# Nanobody designs against a probable molybdenum cofactor guanylyltransferase

The target was a probable molybdenum cofactor guanylyltransferase from Eubacteriales.

Target sequence: MAVDIKNTGIIILAGGKSSRMGKNKAFLALGELTLVEHIIKMGKGAGINEMILVTNEVKNYEFLDVKVVEDYYPGMGPLAGIHSGLIHSKYLNNFVIPCDMPFVTTDIINKLLLDQSDCQVVVPMMDGKYQPLTAIYTRDCIPFIEQLLKENISKVIKLYDLVKTCYVELKDDASFFNINTPNDYLLAKRYIKEDSRDE

Starting nanobody, numbered sequentially along the chain: EVQLVESGGGLVQAGGSLRLSCAASGRTSDINLTGWFRQAPGKERTFVARIIWENNAPYYADSVKGRFTISRDNAKNTVYLQMNSLKPEDTAIYYCAAVAILPDGSIRIYWGQGTQVTVSS

This is the structural model for those sequences.
């Protein structure tokens, strides 16, 4: 049986401090929605009912209509966020995404699910580079993630040495665009304006 | 800091209308969006509507879409909630909230004290 996208969770990683724009990216306006609202709308449109936002500032996300949870291992980066999201998800398969990718589509999730049958991680490869924060993780990863976190290992790709990982070649296109800088934001605004025009 | 003051609540018959106002003062240049939440007796606070300050784009909860309209007067830093076709289930304390993005990039939510709306059948 192929994995149905409706039986897949989405784990949204928010609140990282490594970006030049800081932690305000989730609520930046892009057209009629904020960045994170674009992701929530995409998930709802695909029939995905399990959406979890992981942050250590839960009170700041009350405007969002999703489950909001904290890390169990605070200060340990995206791997700790994935861990908390997997614990709170009711589905085996979960699509992980950062809040700064407003152009993500259901097509990407479906492409990753197509090859999922026996993998514990399904990760895109683009131009020879892993995309570990735009990937499918299963709940079967939880004990291995906990092993890494207890050993103070926070690099997500170290998980791939411990679990069965499938790699999917994908083309780099607008759906993978991250908003990391003010210039990225200006480009995103131009893109959505051009894409939404009558033609 | 940001201060929010709600007004316009009251008692109204089912099918009637009310207009709520939320006046913002203080460091209003930090405000990114303003919204309305409501809390019925014995229930959790729930989202009603929000407006993005940059472009005045509105967004509504499904339960109020088509009946409520959120708007903003840019000159007065005031957000309005026009509530039409009111129902008894709209009875709640209505809170204004603002999301501010501070100069250091951190996010802060400010809340008003709330205004009571009572819809009688």
């Amino acid at each position: 049986m192929a994995v149905d996208i409706k039986n897949t969770g989405i784990i949204i990683l928010a609140g990282g401090k490594s970006s030049r724009m800081g932690k305000n990216k989730a609520f930046l306006a892009l057209g009629e929605l904020t960045l994170v609202e674009h992701i929530i709308k995409m998930g709802k449109g695909a029939g995905i009912n399990e959406m979890i936002l992981v942050t250590n500032e839960v009170k700041n996300y009350e405007f969002l209509d999703v489950k909001v949870v904290e890390d169990y291992y605070p200060g340990m980066g995206p791997l700790a966020g994935i861990h908390s999201g997997l614990i709170h998800s009711k589905y085996l398969n979960n699509f992980v995404i950062p809040c700064d990718m407003p152009f993500v589509t259901t097509d990407i999730i479906n492409k990753l699910l197509l090859d999922q049958s026996d993998c514990q991680v399904v990760v895109p490869m683009m131009d020879g580079k892993y995309q570990p924060l735009t990937a499918i993780y299963t709940r079967d990863c939880i004990p291995f993630i906990e092993q890494l976190l207890k050993e103070n290992i926070s690099k997500v790709i170290k998980l791939y040495d411990l679990v069965k990982t499938c790699y999917v070649e994908l083309k780099d296109d607008a759906s993978f665009f991250n908003i990391n800088t003010p210039n990225d934001y200006l480009l995103a605004k131009r893109y959505i304006k051009e894409d939404s025009r009558d033609e | 800091e940001v201060q929010l003051v709600e007004s316009g609540g009251g008692l109204v018959q089912a099918g009637g209308s009310l207009r709520l106002s939320c006046a913002a003062s203080g460091r209003t240049s930090d405000i990114n969006l303003t919204g309305w939440f409501r809390q019925a007796p014995g229930k959790e606070r729930t989202f009603v509507a929000r407006i993005i300050w940059e472009n005045n784009a509105p967004y509504y909860a499904d339960s109020v879409k088509g009946r409520f309209t959120i708007s903003r007067d840019n000159a007065k830093n005031t957000v309005y909630l026009q509530m039409n076709s009111l129902k008894p289930e709209d009875t709640a304390i209505y809170y204004c909230a603002a999301v501010a993005i501070l100069p250091d990039g951190s996010i802060r939510i400010y809340w008003g004290q709330g205004t009571q709306v009572t819809v009688s059948s």

All structures and binding outcomes described here were predicted by computer, not measured.

Design 1. The Pro58His/Ala97Thr variant was predicted to bind far more weakly than the starting nanobody, which remained the running best. Binder Ala97 in CDR3 had rested against target Phe63, whereas Pro58 in CDR2 had no consistent target contact. The variant could not be placed reliably on the target. A larger, branched threonine may have crowded Phe63, but losing the proline could also have disturbed CDR2.

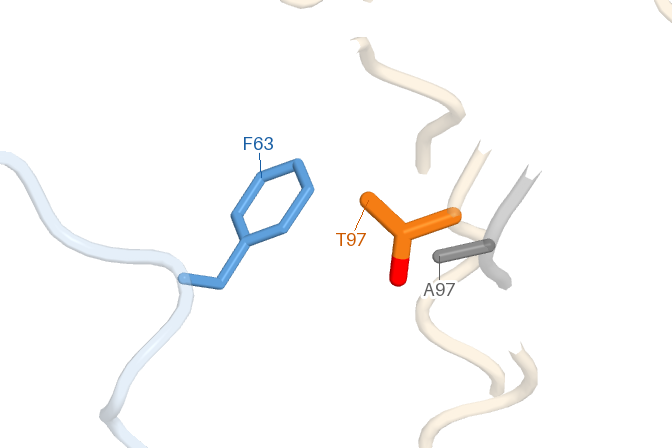
Ala97Thr beside target Phe63, with the old side chain in gray, the new one in orange and the target in blue. Each close-up shows one of several predicted models, with close polar atoms joined by dashes; the text goes by what most predictions agree on, which may be fewer bonds.

Design 2. The Asn32Phe/Ile107Glu edits severely hurt predicted binding. Binder Asn32 in CDR1 had only grazed target Phe27. Ile107 in CDR3 had packed against target Asn24, Phe27 and Asn60, with a backbone hydrogen bond to Asn60. No dependable binding arrangement emerged for the variant. A charged glutamate plausibly suited the aromatic surface of Phe27 poorly, although the added bulk in CDR1 may have contributed.

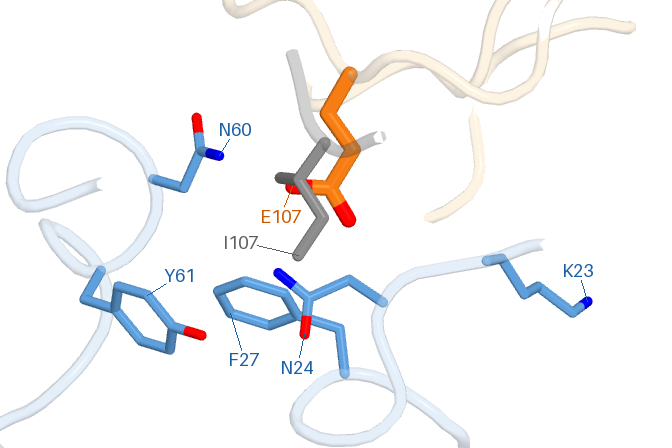
Ile107Glu with target residues including Asn24, Phe27 and Asn60.

Design 3. The modeled complex suggested that Val99Met tightened binding, and this design became the running best. Both side chains at this CDR3 position contacted target Phe27 and Phe63, so the longer, more flexible methionine probably fitted the two rings better. Elsewhere, binder framework residues gained contacts: Phe47 with target Phe63, and Asp62 through a salt bridge to target Lys44. Hydrogen bonds from binder Glu54 to target Tyr185 and from the binder Ile107 backbone to target Asn60 were lost.

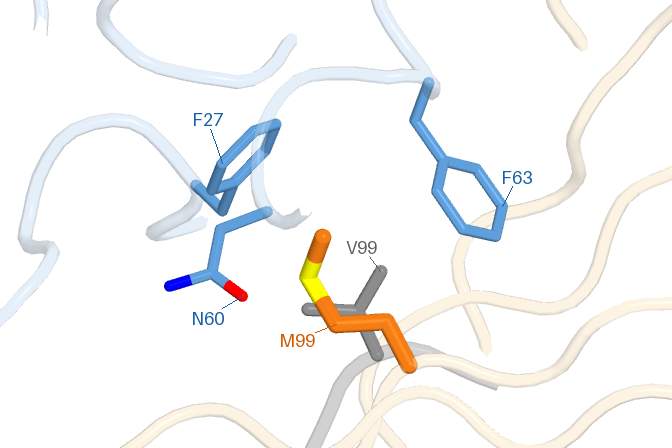
Val99Met with target Phe27, Asn60 and Phe63.

Design 4. For predicted binding, Ile109Gln was detrimental. The CDR3 isoleucine had lain against target Asn60 and Phe63, whereas glutamine formed a hydrogen bond to the backbone of target Lys59. The new bond apparently did not repay the lost packing, perhaps because polar groups must give up bonds to water before pairing with each other.

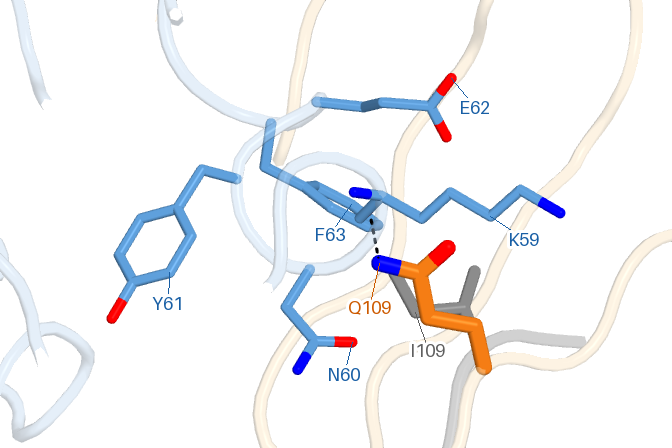
Ile109Gln with the target segment from Lys59 to Phe63.

Design 5. In the Leu33Val variant, the computed interaction with the target was greatly weakened. Binder Leu33 in CDR1 had contacted target Phe63, and valine still did, so the contacts alone did not explain the loss. Valine is shorter and branches closer to the backbone, which may have made the fit less snug.

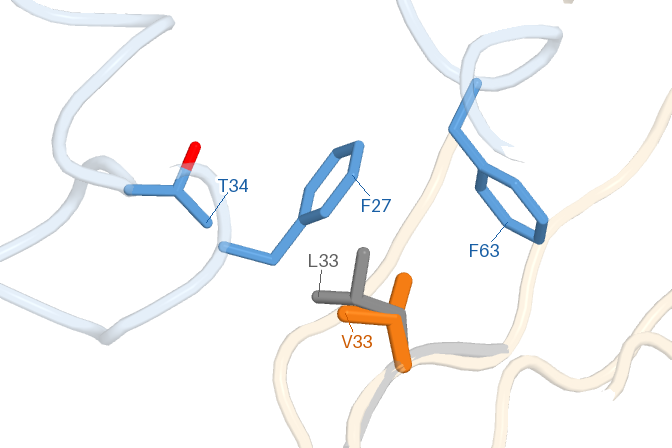
Binder Leu33Val with target Phe27, Thr34 and Phe63.

Design 6. With Thr34Ser/Arg50Phe applied, predicted binding was sharply reduced. Binder Arg50 in CDR2 had formed a salt bridge with target Glu37 and leaned on target Phe63, which binder Thr34 in CDR1 only brushed. The variant had no well-defined position on the target. Phenylalanine cannot replace a charge pair, making it the likelier cause, but the edits were not tested separately.

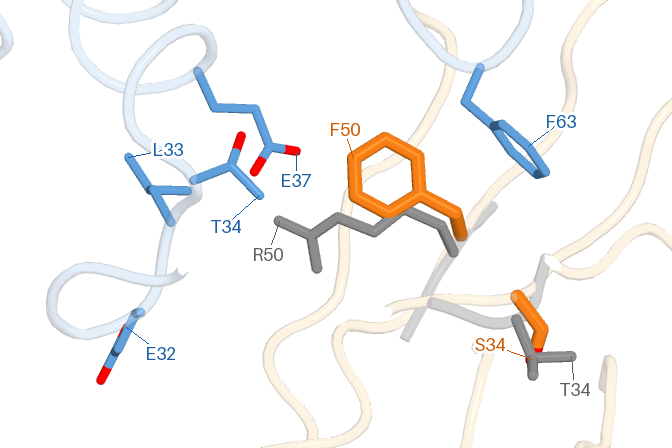
Binder Arg50Phe and Thr34Ser with target residues including Glu32, Glu37 and Phe63.

Design 7. The Ala57Asn/Tyr59Phe variant was expected to bind more weakly than the running best. In CDR2, Asn57 kept alanine's contact with target Glu32 and added a hydrogen bond to the backbone of target Gly31. Phe59, like tyrosine, lay against target Leu33 and Glu37. These contacts did not account for the decline, which could have come from either edit.

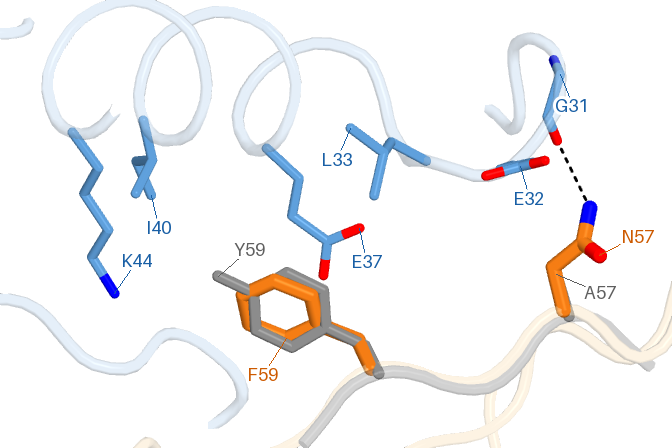
Tyr59Phe and Ala57Asn with target residues including Gly31, Glu32, Leu33 and Glu37.

Design 8. The Asn55Arg/Met99His edits hurt modeled binding. Binder position 55 in CDR2 exchanged a hydrogen bond to the target Gly31 backbone for a salt bridge with target Glu194, while neighboring Glu54 lost its salt bridge with target Lys189. His99 in CDR3 still touched target Phe27 and Phe63. The more polar, less flexible histidine may have suited those rings less well, though its effect could not be separated from that of the arginine.

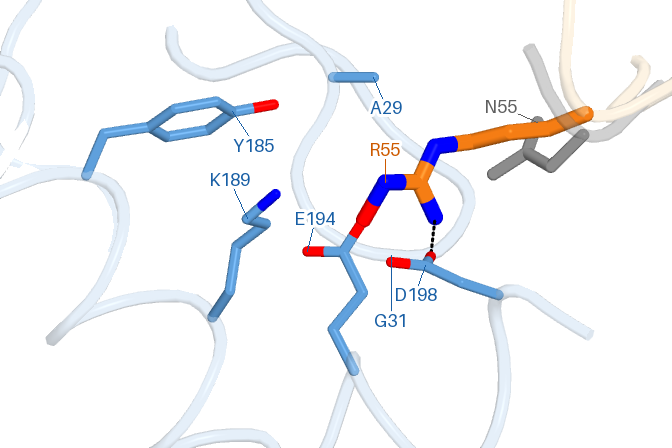
Asn55Arg with target residues including Gly31, Lys189 and Glu194.

Design 9. The modeled complex indicated that Ile52Thr/Ile107Val greatly loosened binding. Binder Ile52 in CDR2 had contacted target Ala29, but threonine found no lasting partner. In CDR3, Val107 retained contact with target Asn24 and Asn60 but no longer reached Phe27. Both edits removed nonpolar contact, and either or both could have caused the loss.

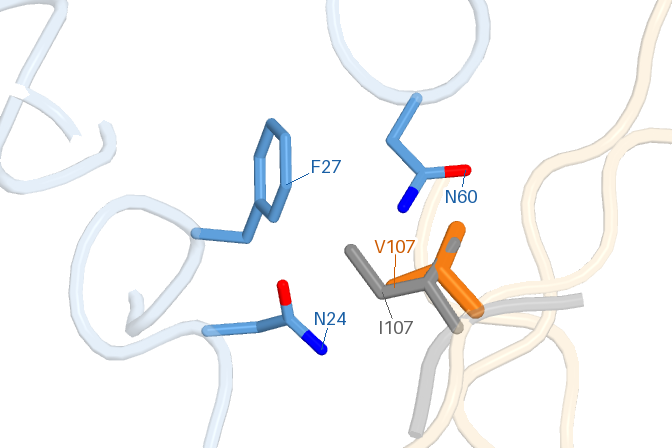
Ile107Val with target Asn24, Phe27 and Asn60.

Design 10. For computed binding, Thr34Ala/Ile101Met was beneficial, and both edits joined Val99Met in the running best. Binder Ile101 in CDR3 had made no persistent contact, whereas methionine reached target Phe27. Binder position 34 in CDR1 touched target Phe63 only marginally before and after, and the salt bridge from binder Glu54 to target Lys189 disappeared. The new packing offered a plausible explanation, but neither edit was tested alone.

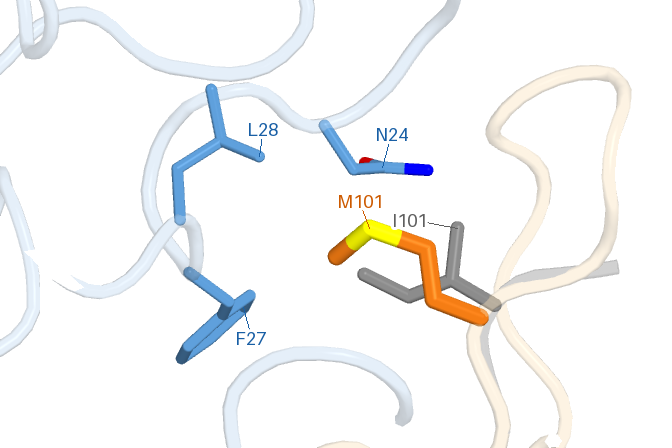
Ile101Met with target Asn24, Phe27 and Leu28.

Design 11. In the Gly35Tyr variant, the predicted interaction was much weaker. Binder Gly35 in CDR1 had scarcely met target Phe63. Tyrosine packed against it, but the nanobody shifted on the target. Binder Leu33 lost contact with Phe63, and target Glu62 lost both its packing with framework Phe37 and its salt bridge with framework Arg45, although binder Glu54 paired again with target Lys189. There was probably too little room for a large ring here.

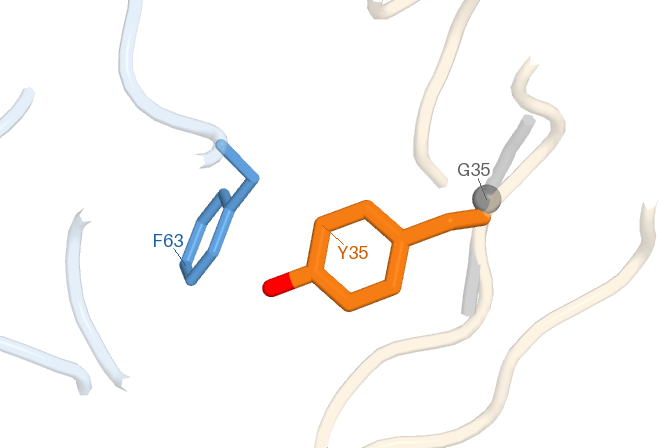
Gly35Tyr beside target Phe63.

Design 12. With Leu33Val/Ile109Gln applied, expected binding was greatly reduced. Binder Leu33 in CDR1 had by now contacted target Thr34 as well as Phe63, and valine kept only Phe63. In CDR3, Gln109 again traded packing against target Asn60 and Phe63 for a hydrogen bond to the Lys59 backbone. Binder Trp111 also lost contact with target Glu62. Each edit had been unfavorable alone, and pairing them brought no rescue.

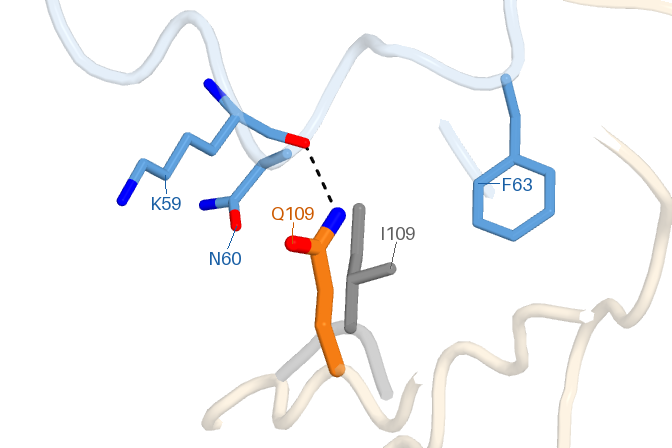
Ile109Gln with target Lys59, Asn60 and Phe63.

Design 13. The Leu33Val variant was predicted to bind more weakly than the running best, by a smaller margin than in design 5 or 12. The CDR1 valine again held target Phe63 and lost target Thr34, consistent with a need for leucine's reach. The comparison with design 12 suggested that Ile109Gln had added to the loss there.

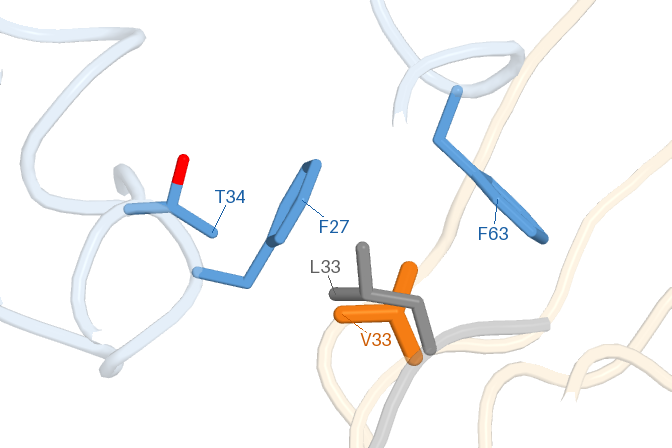
Binder Leu33Val alongside target Phe27, Thr34 and Phe63.

Design 14. The Met99Val reversion hurt predicted binding. Valine in CDR3 still contacted target Phe27 and Phe63. Binder Glu54 regained its salt bridge with target Lys189, and binder Ile107 its backbone hydrogen bond to target Asn60. However, binder Tyr59 lost contact with target Glu37, and binder Asp62 lost both its salt bridge with target Lys44 and its like-charge approach to target Asp65. Together with design 3, this suggested that methionine influenced how the wider interface settled.

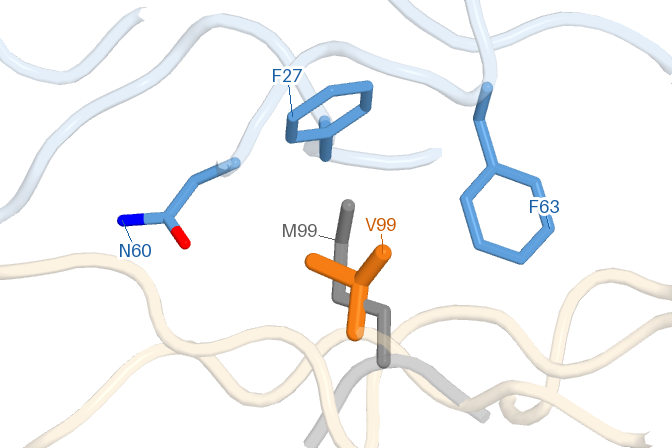
Met99Val with target Phe27, Asn60 and Phe63.

Design 15. The modeled complex suggested that Ala57Ser left binding essentially unchanged, and the edit was not carried forward. Both small side chains at this CDR2 position rested against target Glu32, and the added hydroxyl appeared to offer no advantage.

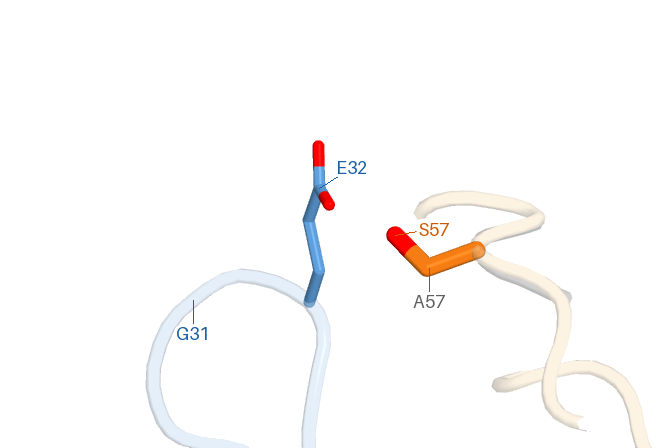
Ala57Ser with target Gly31 and Glu32.

The best design overall was design 10, which carried Thr34Ala/Val99Met/Ile101Met and was predicted to bind far better than the starting nanobody.

Final sequence: EVQLVESGGGLVQAGGSLRLSCAASGRTSDINLAGWFRQAPGKERTFVARIIWENNAPYYADSVKGRFTISRDNAKNTVYLQMNSLKPEDTAIYYCAAMAMLPDGSIRIYWGQGTQVTVSS

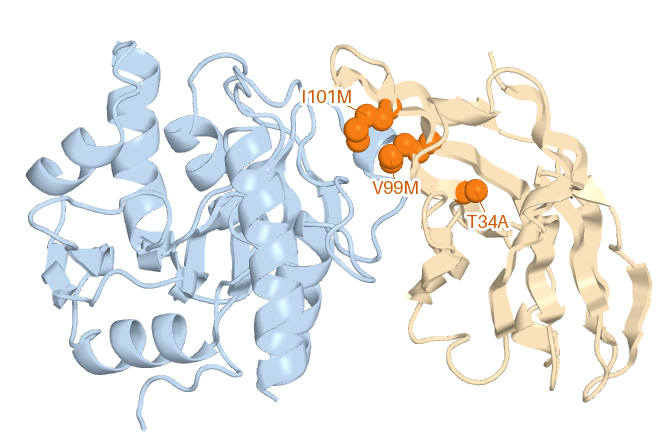
The final complex, with the target in pale blue, the binder in pale orange and the side chains changed by Thr34Ala/Val99Met/Ile101Met as orange spheres.

Overall, the predictions favored nonpolar side chains fitted closely around target Phe27 and Phe63. Binder Leu33, Phe37, Phe47, Ala97 and Ile109 surrounded Phe63, Met101 and Ile107 covered Phe27, and Met99 touched both. Single edits gave the clearest preferences: leucine over valine at binder position 33, methionine over valine at 99, isoleucine over glutamine at 109, and glycine over tyrosine at 35. Position 57 accepted alanine or serine.

Paired edits gave more tentative support for methionine at binder position 101 with alanine at 34, for isoleucine at 52 and 107, and for arginine at 50, opposite target Glu37. Binder Arg45 and Asp62 added salt bridges to target Glu62 and Lys44, respectively, but were never varied. The predictions disfavored shortening the nonpolar side chains around the two rings, trading their packing for a hydrogen bond, or adding a bulky ring at position 35.